Q: The target is an AMP-binding protein from Paracoccus: MQARVGALAHALTQDYGITEGDRVLVQSANCLQMLETMFACWRIGAVWVPANFRLSPDDLAYLAQSSGAKAIFCGAQFPDHAAACAVHIPAIIPIGVSPLGPDHDALIARNMGRMPPEAAMARDDPA

The starting nanobody, numbered sequentially like the target, is: DVQLVESGGGLVQPGGSLRLSCAASESDFSEYLMAWYRQGPGEQRELVAVIFPLGRTNYADSVKGRFTISRDNAKNMVYLLMSNLRPEDTAVYYCNRHTNAPWGQGTQVTVSS

The predicted pose of the binder on its target:
Amino acid sequence: MQARVGALAHALTQDYGITEGDRVLVQSANCLQMLETMFACWRIGAVWVPANFRLSPDDLAYLAQSSGAKAIFCGAQFPDHAAACAVHIPAIIPIGVSPLGPDHDALIARNMGRMPPEAAMARDDPA
Amino acid sequence: DVQLVESGGGLVQPGGSLRLSCAASESDFSEYLMAWYRQGPGEQRELVAVIFPLGRTNYADSVKGRFTISRDNAKNMVYLLMSNLRPEDTAVYYCNRHTNAPWGQGTQVTVSS
Repeated sequence: MQARVGALAHALTQDYGITEGDRVLVQSANCLQMLETMFACWRIGAVWVPANFRLSPDDLAYLAQSSGAKAIFCGAQFPDHAAACAVHIPAIIPIGVSPLGPDHDALIARNMGRMPPEAAMARDDPA
Repeated sequence: DVQLVESGGGLVQPGGSLRLSCAASESDFSEYLMAWYRQGPGEQRELVAVIFPLGRTNYADSVKGRFTISRDNAKNMVYLLMSNLRPEDTAVYYCNRHTNAPWGQGTQVTVSS
């Protein structure tokens, strides 16, 4: 988990431009990947915001737009929600194997072994 | 280096059609959501269409039913087919993958009677 969180945090800062105070929505059921998004946000000072997964695609898109979120992690079982949000917030990252394209795990794999710049406040689990 | 080169703009009458092209220089093009944006005189850049890596699309309400986004991952190309053009579609059009990528020069579309 520690290395995966570092890779995800690096990707959020370098690929998506997420900085301290930015909001990141997470629309997914409880899972290990959801926790990884929480720890990555905490490491870089971003605001982790879980969204009600029962929202319709249009309601989630409205929340994403009105909240000022800079990125959305969206469960791969909800491709219509991701598509609805993308016209407002193009930083969409699927959680799990997705019909939309590369997911959370692919992003981690591409960034494995990297750490976010200036992200010193995260509390990692002991290995 | 990411470089994005937009082309295909021009002067067209209302109701006309244009097809814009975007050539990307990076080999990881197929991994990204791509989008078309536009910026009118004195306006902020606004998103008009998106396409996911595997081809799912969506559109801003203002262009829905008139514009079609597509991509060719083998050629690192994104396209925007614009139909039934209106004067309010006049703008510089840009493609980009997300907010942290550098912008290209854009391609001017002018719809004038």

A: Every structure and effect on binding discussed here is computed rather than measured.

Q: What happens with Arg56His and Asn58Ile in the binder's CDR2, plus Asn100Leu in CDR3?

A: The predicted effect is strongly negative. Originally, Arg56 forms a salt bridge with target Asp80, Asn58 hydrogen-bonds to the backbone of target Ala83, and Asn100 rests against target Gly17. The variant cannot be placed reliably, so the starting design remains the baseline.

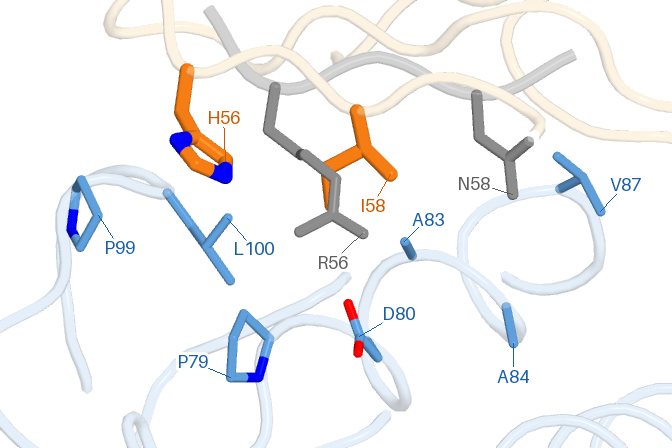
Arg56His and Asn58Ile near target Asp80, Ala83 and Val87, with old side chains gray, new ones orange and target residues blue. Throughout, dashed lines are the polar contacts of just the one model drawn; the discussion ignores those that don't recur across predictions.

Q: What about Tyr32His in CDR1 with Tyr59Trp in CDR2?

A: The pair is predicted to be tolerated, with essentially no change, and is not carried forward. Tyr32 hydrogen-bonds to target Arg110, whereas histidine only grazes it, suggesting that this bond is dispensable. Either residue at binder position 59 hardly reaches target Val87.

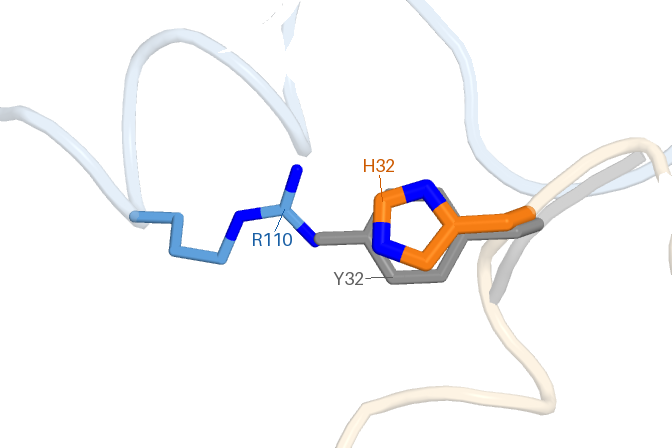
Tyr32His beside target Arg110.

Q: And Leu33Trp alone, in CDR1?

A: This variant is expected to be a much weaker binder. Leu33 lightly brushes target Ala86, Pro90 and Ile92, while tryptophan yields no dependable binding geometry. Its large double ring probably exceeds the space available.

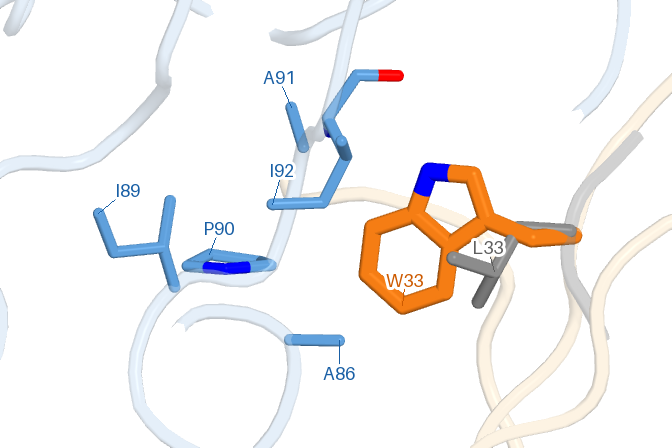
Leu33Trp near target Ala86, Pro90 and Ile92.

Q: How do Phe52Val, Pro53Met and Leu54Asn fare together in CDR2?

A: They are far inferior by the score. In the baseline, Phe52 lies against target Ala82, Ala83, Ala86, Ile92 and Leu100. Pro53 meets target Gly101 and Pro102, and Leu54 covers target Pro99 through Gly101, with a backbone hydrogen bond to Leu100. The variant's placement is uncertain. Lost hydrophobic contact is a plausible cause, though no single substitution can be blamed.

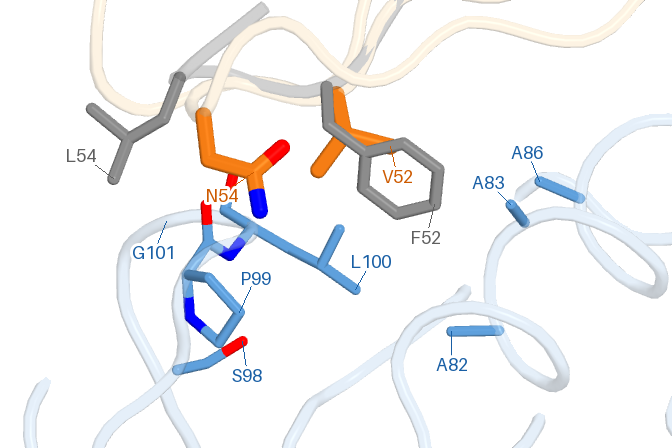
Phe52Val and Leu54Asn overlaid on the baseline pose, near target Ala83, Ala86 and Leu100.

Q: What do Pro53Ala and Asn58Arg do in that loop?

A: Predicted affinity decreases sharply. The pair replaces a rigid proline beside target Gly101 and Pro102, and puts a long, charged side chain where a compact amide meets target Ala83 and Val87. No trustworthy complex emerges to show which matters more.

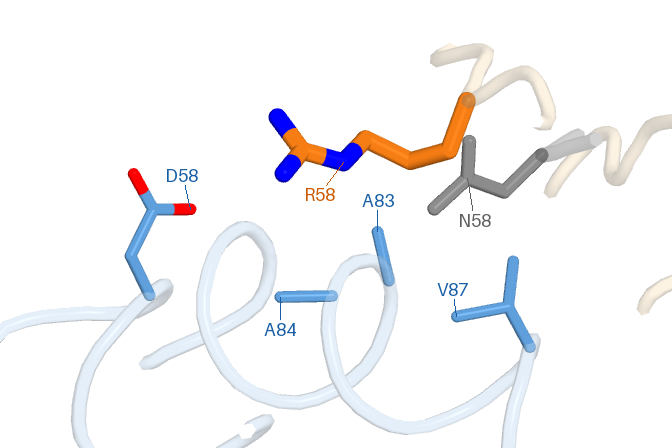
Binder Asn58Arg near target Ala83, Ala84 and Val87.

Q: How about Arg56Ile and Thr57Ala in CDR2, with Thr99Ser in CDR3?

A: The combination is predicted to be very damaging. Thr57 has no consistent target contact and Thr99 only skims target Tyr16, so losing the Arg56 salt bridge to target Asp80 is the likeliest cause. The new contacts cannot be assigned.

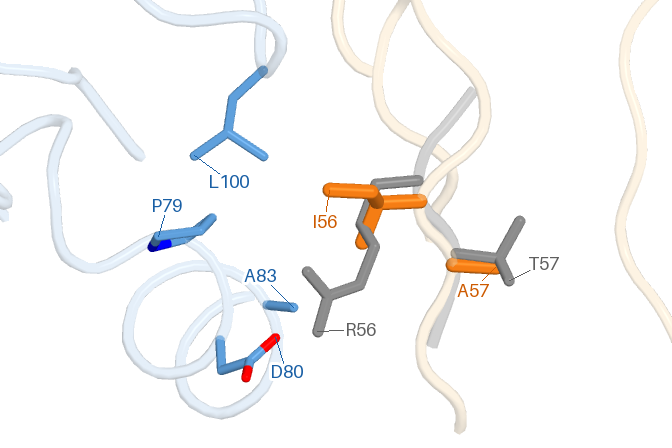
Arg56Ile and Thr57Ala with target Asp80, Ala83 and Leu100.

Q: And Arg56Ile by itself?

A: It too is far inferior by the score. Arginine pairs its charged tip with target Asp80 while lying against target Ala83 and Leu100. Isoleucine offers nonpolar surface but neither the charge nor the reach, which may explain why the variant finds no settled position.

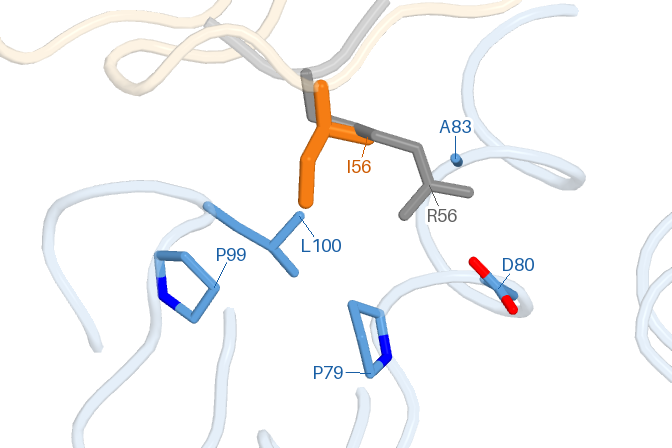
Arg56Ile near target Pro79, Asp80, Ala83 and Leu100.

Q: What does Pro53Gly do alone?

A: Its predicted effect is large and negative. Proline sits against target Gly101 and Pro102, whereas the glycine variant has no clear docking arrangement. Removing the side chain sacrifices contact surface and may loosen the loop that presents binder Phe52 and Leu54.

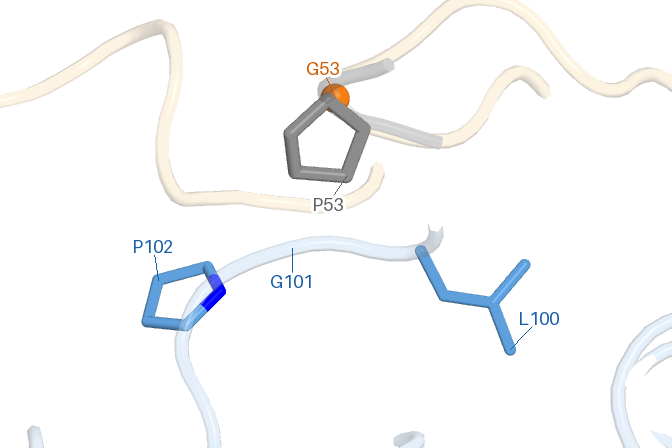
Pro53Gly beside target Leu100, Gly101 and Pro102.

Q: What about Leu33Ile in CDR1?

A: Predicted affinity increases, and this variant becomes the baseline. Where leucine only brushes the target, isoleucine packs against its Ile92. Elsewhere, binder His98 gains a hydrogen bond to target Tyr16, while binder Asn100 loses its contact with target Gly17. The two isomers are the same size, so branching nearer the backbone apparently suits this nonpolar patch.

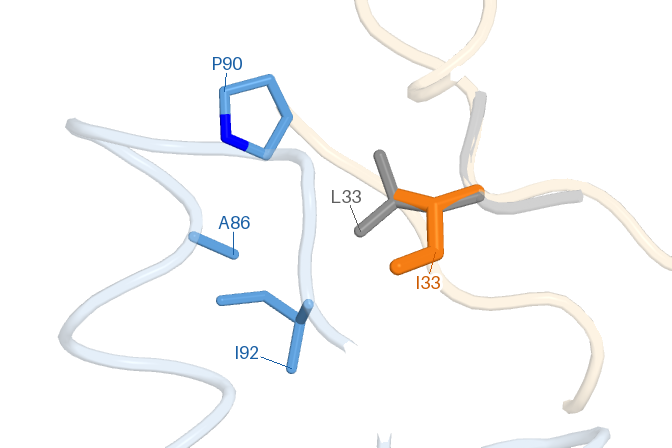
Leu33Ile near target Ala86, Pro90 and Ile92.

Q: On that baseline, what follows from Pro53Gln and Thr57Ala in CDR2?

A: The variant is superior by the score, and both substitutions are kept. Gln53 preserves the contacts with target Gly101 and Pro102 and adds a backbone-to-backbone hydrogen bond with target Leu100. Unlike proline, glutamine has a backbone NH to donate. So does glycine, however, so having a side chain probably matters too.

Binder position 57 still makes no regular contact. Ile33 gains packing against target Pro90, while Glu31 and Asn58 lose theirs against target Pro102 and Ala83, respectively. The separate contributions of the two substitutions are unknown.

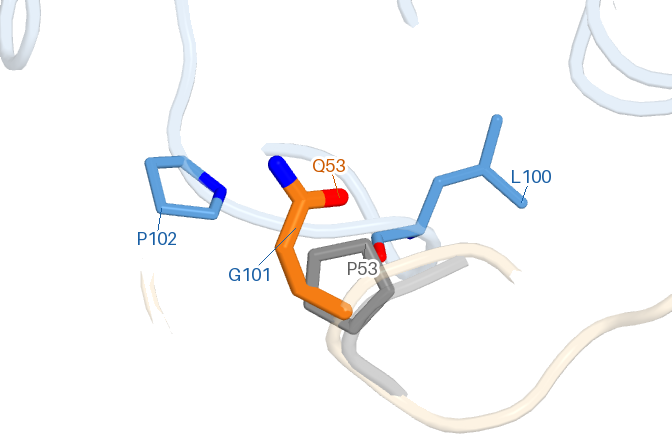
Pro53Gln beside target Leu100, Gly101 and Pro102.

Q: How does Phe52Thr in CDR2 fare with Thr99Glu in CDR3?

A: The result is expected to be a far weaker binder. It removes the ring from the patch around target Ala86 and Ile92, and puts a negative charge where Thr99 now contacts target Asp15 and Tyr16. Lost packing and charge repulsion could both contribute, but there is no reliable structure to check.

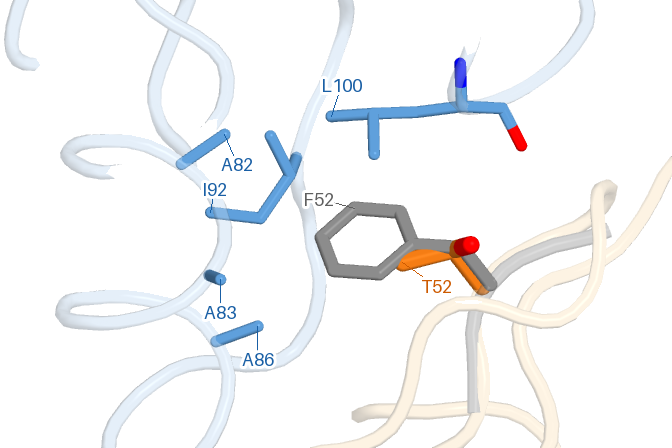
Phe52Thr overlaid on the baseline pose, among target Ala83, Ala86, Ile92 and Leu100.

Q: What about Tyr59Ala in CDR2, with Thr99Val and Asn100Pro in CDR3?

A: Together they are predicted to be advantageous, and all three join the baseline. Val99 keeps threonine's contacts with target Asp15 and Tyr16, with a methyl replacing the hydroxyl. Binder Asn100, whose backbone at this stage hydrogen-bonds to that of target Asp15, gives way to a proline resting on target Tyr16.

Ala59, like tyrosine, scarcely meets target Val87, and Ile33 loses its packing against target Pro90. More nonpolar surface around target Tyr16 may explain the gain, although no substitution is isolated.

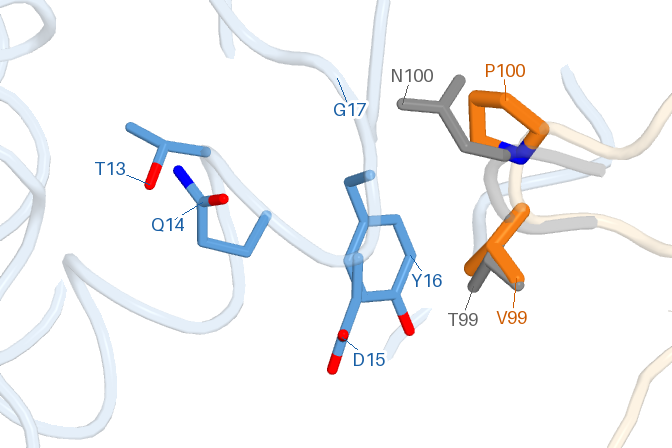
Asn100Pro and Thr99Val near target Asp15, Tyr16 and Gly17.

Q: And Val99Asn alone?

A: Predicted affinity decreases greatly. Valine packs against target Asp15 and Tyr16, while asparagine keeps the Tyr16 contact and hydrogen-bonds to the Asp15 backbone. Binder His98 also gains packing and a backbone hydrogen bond at target Ala86, and Arg56 gains packing against target Asp80.

However, binder Ile33, Leu47 and Val50 lose their packing against target Ile92, Pro90 and Val87, respectively. The interface appears to shift, with the new polar bonds failing to repay the lost hydrophobic contact.

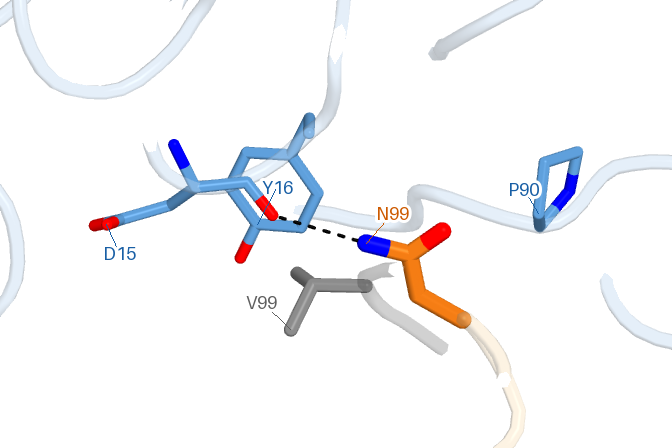
Val99Asn with target Asp15, Tyr16 and Pro90.

Q: What comes of Glu31Asn in CDR1 with Arg56Phe in CDR2?

A: The pair is predicted to be severely damaging. In the baseline, Glu31 forms a salt bridge with target Arg110, and Arg56 forms one with target Asp80. Neutral replacements can make neither, which may be why no convincing complex forms.

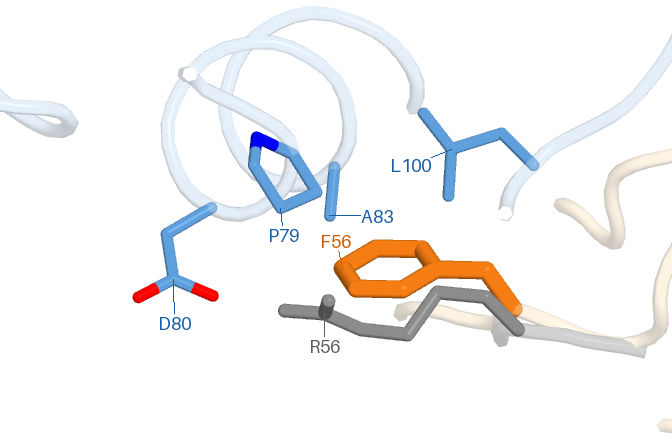
Arg56Phe overlaid on the baseline pose, near target Asp80, Ala83 and Leu100.

Q: How about Glu31Asp with Gln53Ile and Leu54Phe?

A: That variant is far inferior by the score. Aspartate keeps the charge but has less reach toward target Arg110. The other two substitutions reshape the CDR2 segment whose backbone bonds to target Leu100, and could disturb that close fit. With the variant's placement unresolved, the cause stays open.

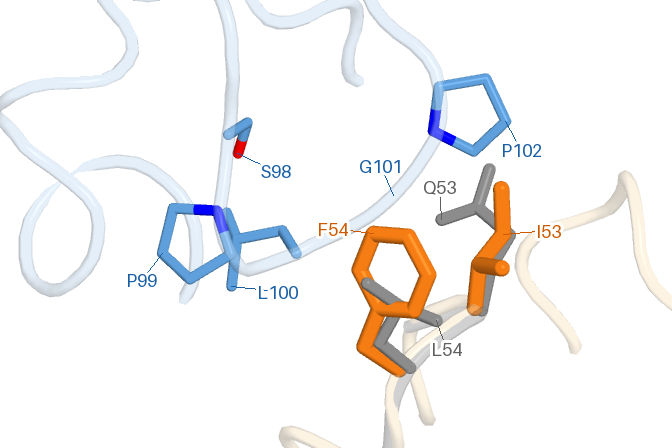
Gln53Ile and Leu54Phe overlaid on the baseline pose, along target Ser98 through Pro102.

Q: What does Ile33Tyr do?

A: It is expected to give a much weaker binder. Isoleucine fits against target Ile92, whereas tyrosine leaves the binder without a well-defined position. Taken with the tryptophan result, this suggests that the site has no room for a large aromatic ring.

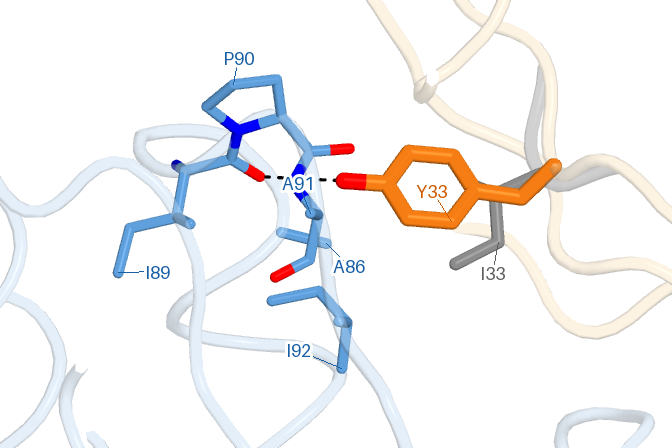
Ile33Tyr near target Ala86, Pro90 and Ile92.

Q: And Val50Phe and Asn58Phe in CDR2, with Pro100Asn in CDR3?

A: The predicted effect is heavily negative. Baseline Val50 contacts target Ala86 and Val87, Asn58 bonds to the backbone of target Ala83, and Pro100 rests on target Tyr16. Two new rings might crowd the target helix carrying Ala83 and Val87, but the variant's contacts are too uncertain to tell.

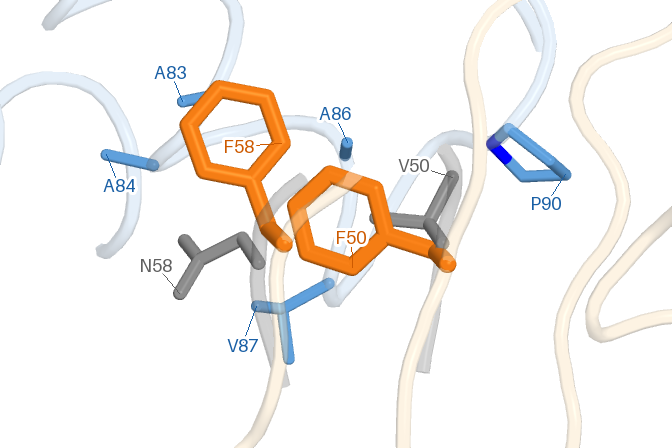
Val50Phe and Asn58Phe near target Ala83, Ala86 and Val87.

Q: What happens with Glu31Asp, Arg56Glu and Asn58Lys?

A: Predicted affinity decreases steeply. Glu56 would face target Asp80 with a like charge, Lys58 replaces the amide bonded to target Ala83, and Asp31 shortens the partner of target Arg110. No credible pose results. The charge reversal is a reasonable suspect, since replacing Arg56 with isoleucine is damaging on its own.

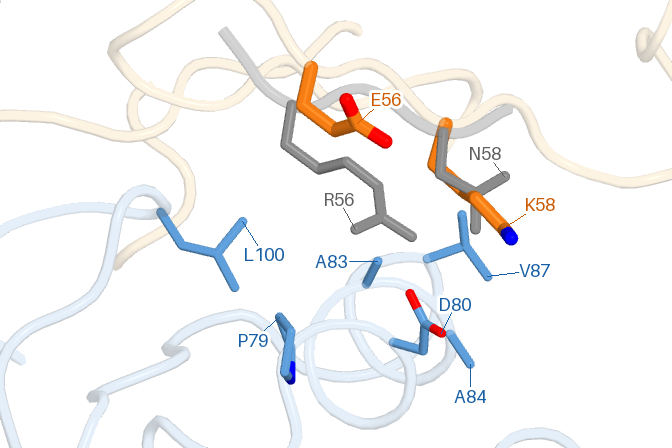
Asn58Lys and Arg56Glu near target Asp80, Ala83 and Val87.

Q: What about Phe52Glu alone?

A: It is predicted to be highly damaging. Phenylalanine covers target Ala82, Ala83, Ala86, Ile92 and Leu100, while the glutamate variant cannot be positioned with confidence. Burying a charge among these nonpolar side chains would probably be costly.

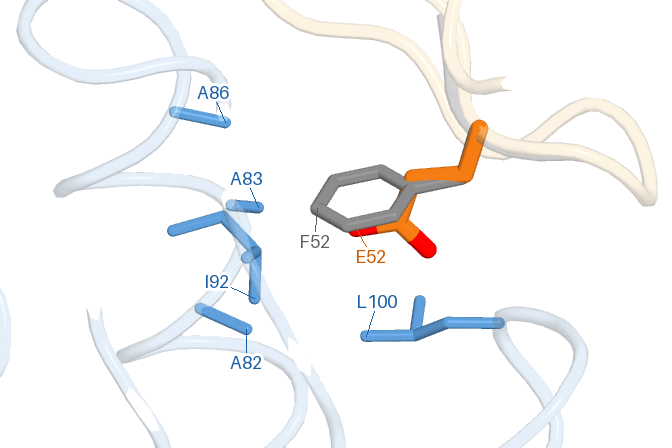
Phe52Glu overlaid on the baseline pose, among target Ala82, Ala83, Ala86, Ile92 and Leu100.

Q: Which design is best overall?

A: It is the one carrying Leu33Ile, Pro53Gln, Thr57Ala, Tyr59Ala, Thr99Val and Asn100Pro. It is far superior to the start by the score, and its interface is predicted with confidence.

Its sequence is: DVQLVESGGGLVQPGGSLRLSCAASESDFSEYIMAWYRQGPGEQRELVAVIFQLGRANAADSVKGRFTISRDNAKNMVYLLMSNLRPEDTAVYYCNRHVPAPWGQGTQVTVSS

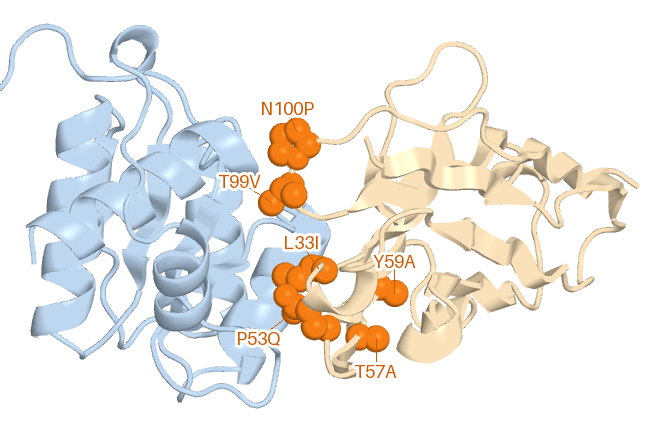
The whole final complex, with the target pale blue, the binder pale orange and side chains that differ from the start as orange spheres.

Q: What does this target want from a binder?

A: The predictions favor an interface centered on CDR2, with aromatic Phe52 on the target's nonpolar patch and long, positive Arg56 reaching target Asp80. Binder Gln53 and Leu54 bond backbone to backbone with target Leu100, while compact Val50 and Asn58 fit the helix around target Val87.

Around that core, they favor branched, aliphatic Ile33 against target Ile92, framework Leu47 against target Val87 and Pro90, and acidic Glu31 opposite target Arg110. In CDR3, His98 hydrogen-bonds to target Tyr16, and nonpolar Val99 and Pro100 pack against the same residue.

They disfavor large aromatics at binder position 33, a negative charge at 52, glycine at 53, loss of arginine at 56 and asparagine at 99. An added hydrogen bond appears to be a poor trade when it costs existing hydrophobic packing.